Researcher: The target is a bacterial macro domain-containing protein, and the binder is a 67-residue helical minibinder.

Target: MPYSIVVKQGNLLNEETDFIVNASNTKLILGSGVSMAFKRHCGIELQNEMNSVLKYIKGGLIQGDVVATSSGGANNFKYSLHVAVMNYNKGVKHNEKKPTIDIIKKALQNIENYLFWYAKNKSDTMKLVLPLMGCGVGELDKTDVIHLYKNFFQRHIDMDCEVVIYGYSFEDYNQIRKILEEK

Starting binder: DIDEELEEFFKKFKEFYKTIDKSEESKEIFGNVLLFELFRIFNENDYSDPDEVYDLAKSFLKKLERE

Structure prediction before any mutation:
């Protein structure tokens, strides 16, 4: 069955859900854009856990990698999925810090692997919440990312999963909704 | 060969498990790192069967809890 797709406007951190995607970076640093909202909502506990996980990943992260943690100090969701969208590794040139569409596609594939892992023992619908990854500091074209999401989440999968795509602004929400509703 | 890579991977992670406290929080963190590295190995070898990853991780965790 394909994913069940819902579009919402506002702060994705207010959704009561299983998984919220954090558009992060290769150093897993909370502190800019959407990830600052994660720091405020989930507390220092989230950053501490992210640091602990990164410490045990040999070779560090590359763009498109996804790391799971708890929600830190938050009460409304179970797991954070941190996507290495920006490349903040040492020696990376300024123009090489930003993602590509292929990097976001890789991230979606990695997110799906985590969903399968957690879905193995659940009888209920899984629920994933995500933003337009890479469209802020990453400067990706929102239309390109929304088309990627449409193509990815229309695929047949062997689990029952709802995906909630958040547009921060009303304009973003409308753009997402219009592209997803096109035939 | 993926079999040799997996054997070396699990040997390393057995030692890693000895270094953590055994709180539920620390076990969850360990599980997340285990999944990350195992998926990386499978992706690099063009295996895409999530069930196989799940089965390998579950079997390994079960062995660790037996000590």
């Amino acid at each position: 069955m394909p994913y069940s797709i819902v579009v919402k406007q506002g702060n994705l951190l207010n959704e009561e859900t299983d998984f919220i995607v954090n558009a992060s970076n290769t150093k897993l640093i909370l502190g800019s854009g959407v990830s600052m909202a994660f720091k405020r909502h989930c507390g220092i506990e989230l950053q501490n856990e992210m640091n602990s996980v990164l410490k045990y990943i040999k070779g560090g992260l590359i763009q498109g990698d996804v790391v799971a943690t708890s929600s830190g100090g938050a009460n409304n969701f179970k797991y954070s999925l941190h996507v290495a969208v920006m490349n903040y590794n040492k020696g990376v040139k300024h123009n090489e810090k930003k993602p590509t569409i292929d990097i976001i596609k890789k991230a979606l594939q990695n997110i799906e692997n985590y969903l399968f892992w957690y879905a193995k023992n659940k009888s209920d619908t899984m629920k994933l919440v995500l933003p337009l990854m890479g469209c802020g500091v990453g400067e990706l074209d929102k239309t390109d990312v929304i088309h990627l999401y449409k193509n990815f989440f229309q695929r047949h999968i062997d689990m029952d999963c709802e995906v909630v795509i958040y547009g921060y602004s009303f304009e973003d929400y409308n753009q997402i909704r219009k592209i997803l509703e096109e035939k | 060969d993926i079999d040799e890579e997996l054997e070396e991977f699990f040997k390393k992670f057995k030692e890693f498990y000895k270094t953590i406290d055994k709180s539920e929080e620390s076990k969850e963190i360990f599980g997340n790192v285990l999944l990350f590295e195992l998926f990386r190995i499978f992706n690099e070898n063009d295996y895409s069967d999530p069930d196989e990853v799940y089965d390998l991780a579950k079997s390994f965790l079960k062995k660790l809890e037996r000590e």

Where does it sit?

Modeller: Against target helices bearing Y56 and W117, and the strand around V67. All structures and binding outcomes here are computed predictions, not assay measurements.

Researcher: Take N32Y with F36A, in binder helix 2. N32 hydrogen-bonds to target Y118 and the A68 backbone, while F36 lies against target I57, L61 and D65 through V67. Is this predicted to be a better binder?

Modeller: No, a far poorer one, so the starting design remains the current lead. No reliable pose emerges, leaving no contacts to explain the drop or single out either edit.

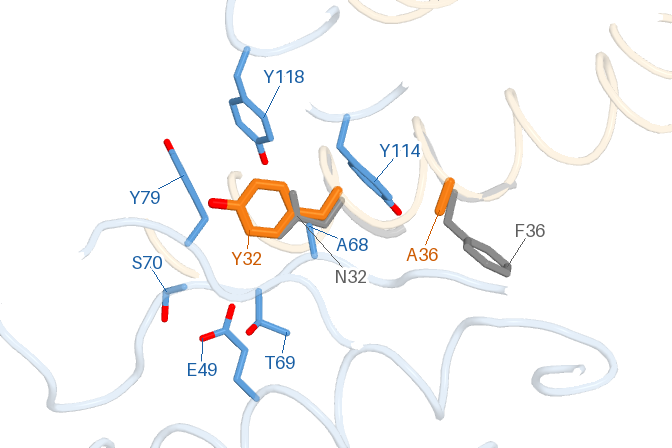
F36A and N32Y overlaid on the earlier pose near target A68, Y114 and Y118, with old side chains gray, new ones orange and target residues blue. Here and below, any dashes link polar atoms that lie close in one sampled model; some don't hold up in repeat predictions, and the text doesn't count them.

Researcher: Consider V33A and V53I. Binder V33 touches target V53 and Y56; the binder's own V53, in helix 3, has no steady contact. How does predicted binding compare?

Modeller: It is better, and both edits carry forward. A33 keeps target Y56, while I53 stays off the target. Binder I29 gains target S52 and Y56, and binder F39 picks up target Y114 as binder L35 loses it. A smaller residue 33 may let the helix settle differently, but neither edit is isolated.

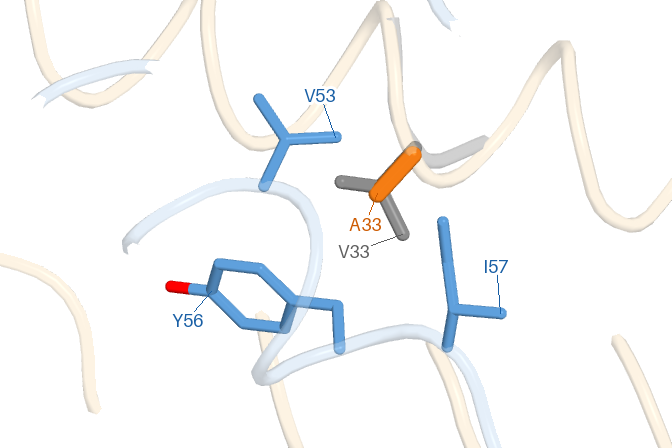
V33A beside target V53, Y56 and I57.

Researcher: Does N32Y alone, replacing those hydrogen bonds to target A68 and Y118, reduce predicted binding?

Modeller: No, it increases it, making this the current lead. Y32 nestles among target F19, A68, Y114 and W117, while binder I29 shifts away from target E49, S52 and V53. Burying a broad ring among aromatic neighbours probably outweighs the lost hydrogen bonds.

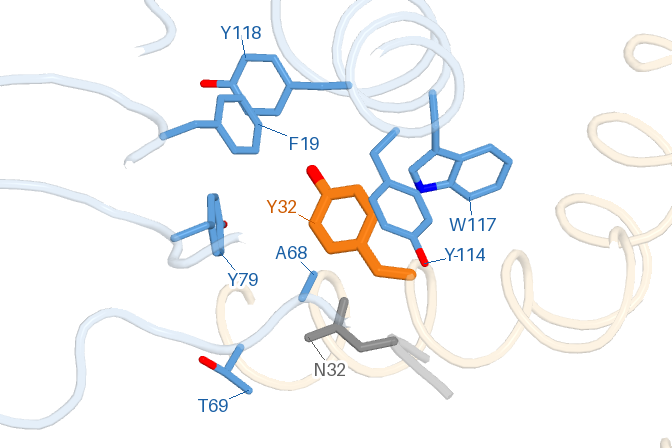
N32Y among target F19, A68, Y114 and W117.

Researcher: Binder I29, in helix 2, now touches target T69, S70 and Y79. How would you classify the predicted effect of I29L?

Modeller: Essentially unchanged, so the current lead stays. L29 touches the same residues, and other contacts reshuffle. These similarly sized hydrophobic side chains seem interchangeable here.

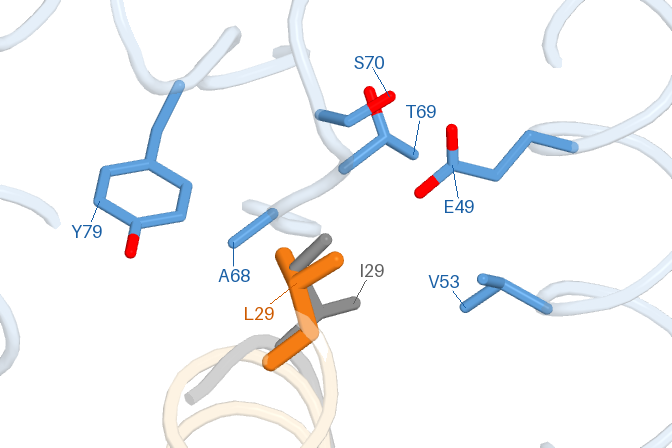
I29L near target T69, S70 and Y79.

Researcher: Combine F16V, I29L, F36A and S48F. F16, in helix 1, touches target Y56; I29 sits as before; F36 covers target I57, L61, D65 and V66; and loop residue S48 has no steady partner. Is this a better binder in the predictions?

Modeller: Yes, and all these edits enter the current lead. The pose shifts. V16 touches target Y56 and K58, L29 moves to target E49, V53 and Y56, and F48 reaches target Q109. A36 meets target V67, and its backbone hydrogen-bonds to target Y114.

Alanine may allow a closer approach, though no single edit can take the credit. N32Y and F36A, unfavorable together earlier, now coexist, so their surroundings evidently matter.

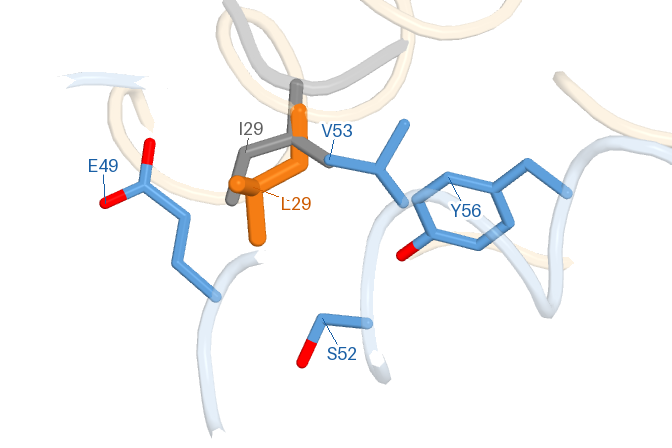
I29L near target E49, V53 and Y56, with the old binder overlaid on the new pose.

Researcher: In helix 2, L35 rests against target Y114 and W117, and F39 against target N113 and Y114. Following L35T and F39Y, how does predicted binding compare?

Modeller: It is far worse, and neither edit is kept. T35 has no steady contact, and Y39 retains only target N113. Both edits add polarity, and losing hydrophobic cover over the target's rings is a plausible cause.

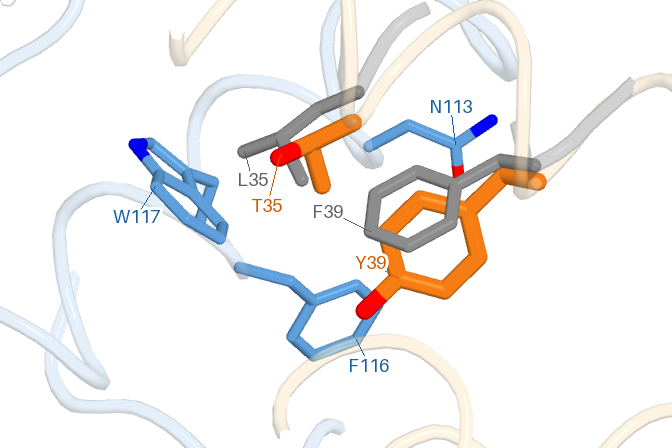
F39Y and L35T near target N113, F116 and W117, with the old binder overlaid on the new pose.

Researcher: Binder A36 contacts target V67 and Y114, and binder K58, in helix 3, touches target W117. Do A36L and K58M reduce predicted binding?

Modeller: Yes, greatly, so the current lead stands. M58 still touches target W117, but L36 meets target I57 and D65 instead, without the backbone hydrogen bond. Binder R40 loses its packing against target I62 and D65. Leucine may be too bulky for this pose, although K58M could contribute.

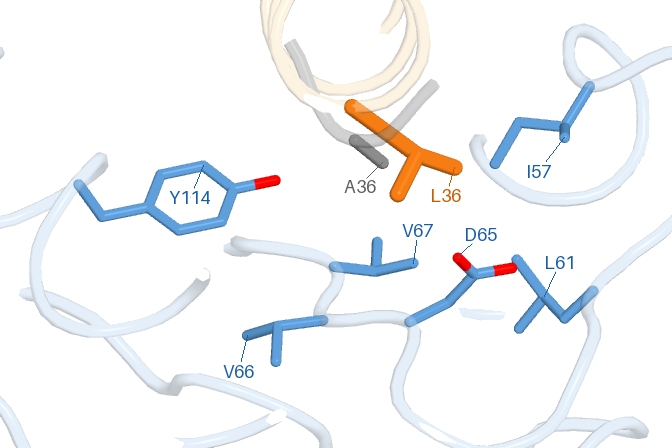
A36L near target I57, D65, V67 and Y114.

Researcher: Take V16A, I20Q, E37K and E44S. V16 touches target Y56 and K58, and loop residue I20 touches target Y56. In helix 2, E37 and E44 only graze target I57 and I62, respectively. Is predicted binding increased, decreased or unchanged?

Modeller: Decreased, and the edits are dropped. A16 and S44 have no steady contacts. Q20 touches and hydrogen-bonds to target Y56, while K37 meets target I57 and hydrogen-bonds to the target K58 backbone. Those exposed bonds may not repay the lost hydrophobic contact, but the effects cannot be separated.

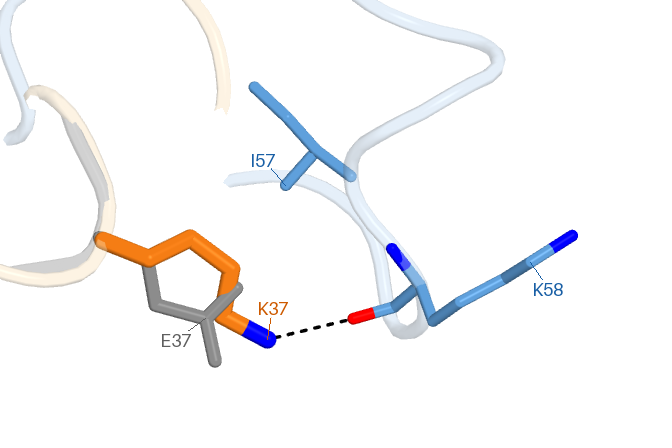
E37K beside target I57 and K58.

Researcher: Binder N43, in helix 2, hydrogen-bonds to target N110 and the K106 backbone, and touches target Q109. Does N43Y give a better predicted binder?

Modeller: No, a poorer one, so N43 stays. Y43 leans against target K106 and Q109 without those hydrogen bonds. This polar patch probably suits a compact amide better than a large ring.

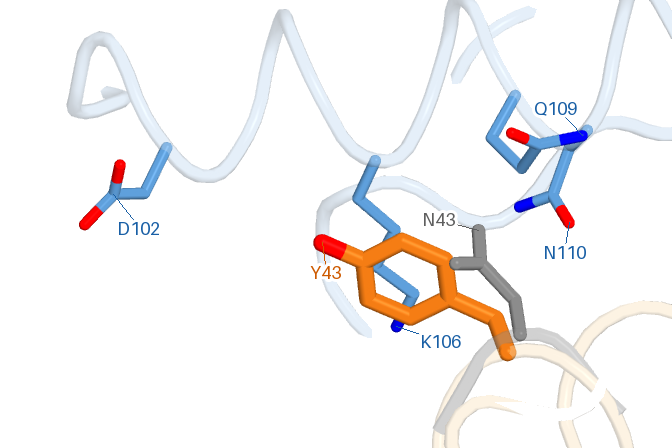
N43Y near target K106, Q109 and N110.

Researcher: Consider Y17K, L29E, F48N and R66K. Binder Y17 and R66 have no steady contacts, L29 touches target E49, V53 and Y56, and F48 touches target Q109. How does this design compare in predicted binding?

Modeller: It is worse, leaving the current lead in place. K17, N48 and K66 make no steady contacts, and E29 lies against target S52, V53 and Y56. A carboxylate beside hydrophobic residues and near acidic target E49 may be costly, as may losing the F48 ring.

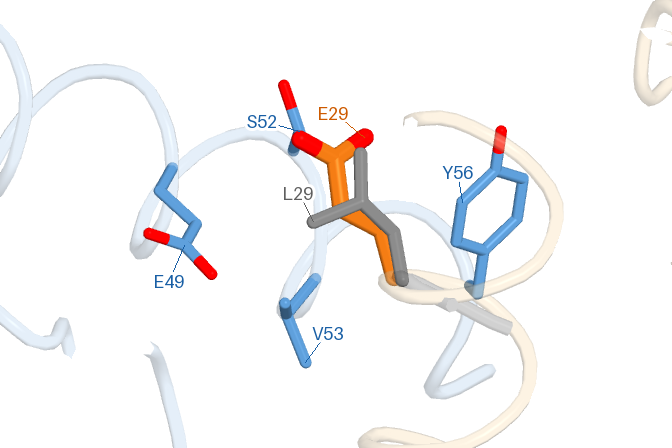
L29E near target E49, S52, V53 and Y56.

Researcher: Binder N43 has its hydrogen bonds to target K106 and N110, and binder I53 now brushes target N113. Do N43L and I53V reduce predicted binding?

Modeller: Yes, sharply, and both are discarded. L43 only skims target N110, binder V53 has no steady contact, and binder Y54 loses target K120. Leucine is near asparagine's size but has no side-chain hydrogen bonding, which again suggests those bonds matter. I53V may share the cost.

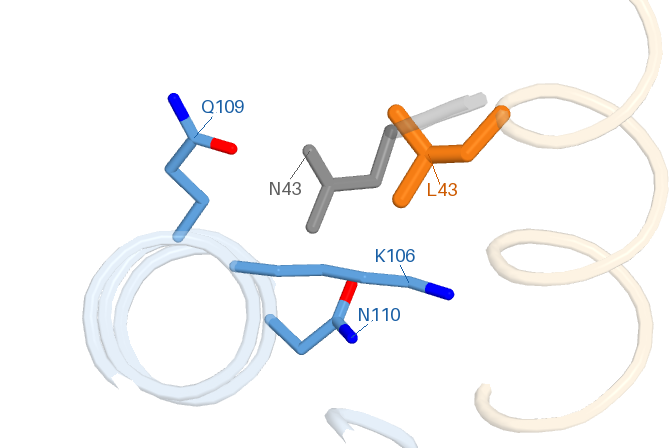
N43L near target K106, Q109 and N110.

Researcher: Take F30Y, A36L, R40Y and A57L. F30 touches target Y56, A36 meets target V67 and Y114, and A57 touches target W117. R40 forms a salt bridge with target D65 and a hydrogen bond to the target G60 backbone. How would you classify predicted binding?

Modeller: Greatly decreased, so the current lead holds. The design has no dependable pose. Crowding where the alanines sat and losing the salt bridge are both possible causes.

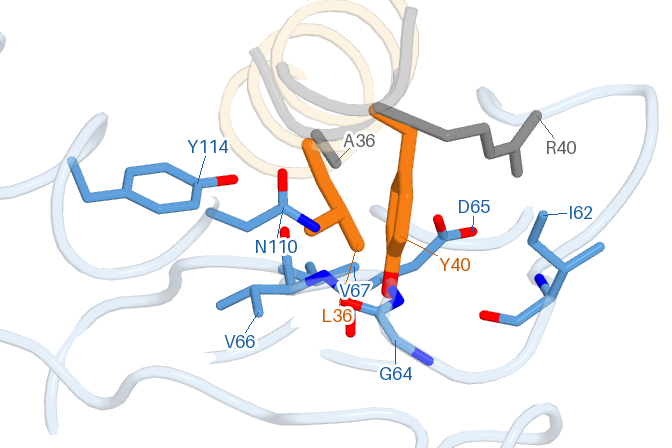
R40Y and A36L overlaid on the earlier pose near target I62, D65, V67 and Y114.

Researcher: Binder D51, in helix 3, forms a salt bridge with target K120. Is the D51Q version predicted to bind better?

Modeller: No, they are on par, and D51 stays. Q51 hydrogen-bonds to the same lysine, so a neutral polar partner appears sufficient.

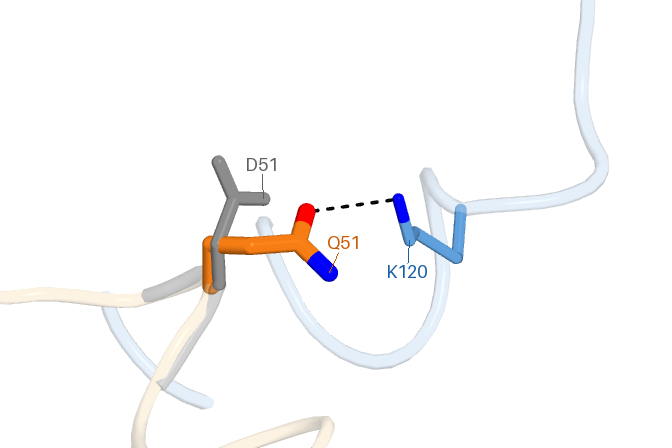
D51Q beside target K120.

Researcher: Consider K12I, Y32D, A33N and F39V. K12, in helix 1, touches target K58; Y32 touches target V53, A68 and T69; A33 meets target Y56 and I57; and F39 meets target N113 and Y114. How does predicted binding compare?

Modeller: It is far worse, and none is kept. No pose can be trusted. Removing aromatic rings and putting polar groups into a largely hydrophobic interface could explain it, though no edit is isolated.

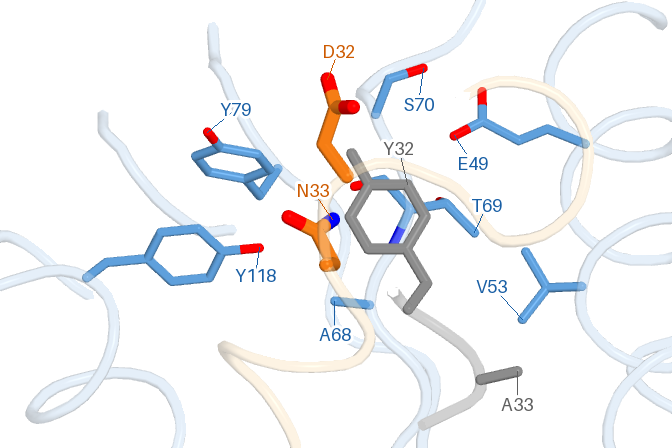
Y32D and A33N overlaid on the earlier pose near target E49, V53, A68 and T69.

Researcher: Binder L35 lies against target Y114 and W117. Does L35E reduce predicted binding?

Modeller: Yes, drastically, so L35 stays. This edit alone leaves no credible pose. Burying a charge against those rings is probably costly, consistent with the drop when threonine sat here.

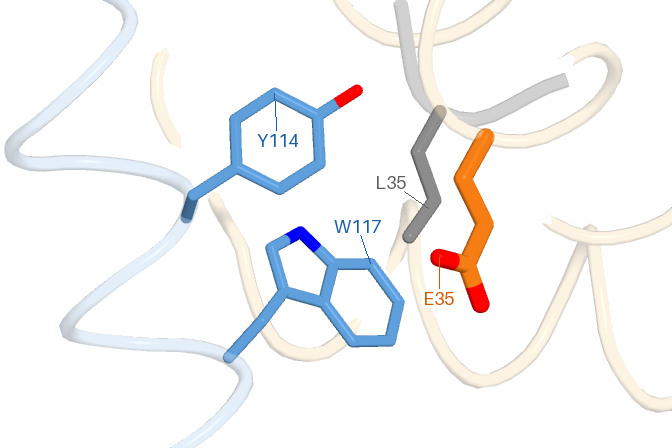
L35E beside target Y114 and W117.

Researcher: Which design is best overall?

Modeller: The one carrying F16V, I29L, N32Y, V33A, F36A, S48F and V53I. It is predicted to bind far better than the start, with a confidently modelled interface.

Its sequence: DIDEELEEFFKKFKEVYKTIDKSEESKELFGYALLAELFRIFNENDYFDPDEIYDLAKSFLKKLERE

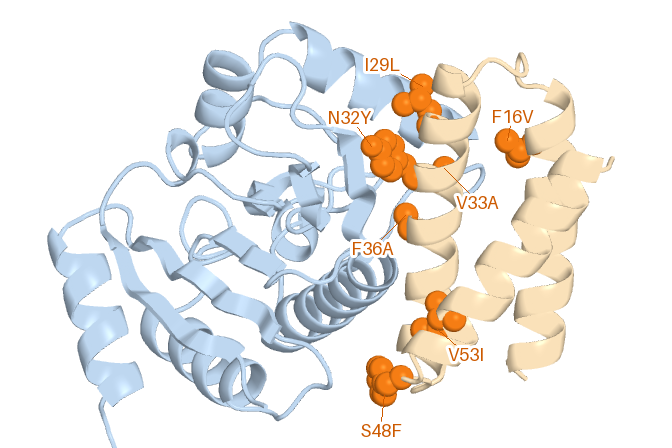
The final complex, with the target pale blue, the binder pale orange and side chains that differ from the start as orange spheres.

Researcher: What does this target want from a binder?

Modeller: The predictions favor a largely hydrophobic face on helix 2 with polar anchors at one end. The clearest evidence supports tyrosine at binder position 32, leucine at 35 against target Y114 and W117, and asparagine at 43 bonding to target K106 and N110.

Combined edits more tentatively support hydrophobic residues at binder 16 and 29 near target Y56, alanines at 33 and 36 in this pose, phenylalanines at 39 and 48, and arginine at 40 facing target D65. Binder 51 accepts aspartate or glutamine opposite target K120.

The predictions disfavor charge at 35 and trading away the hydrogen bonds at 43. Less certainly, they argue against acidic residues at 29 or 32 and leucine at 36.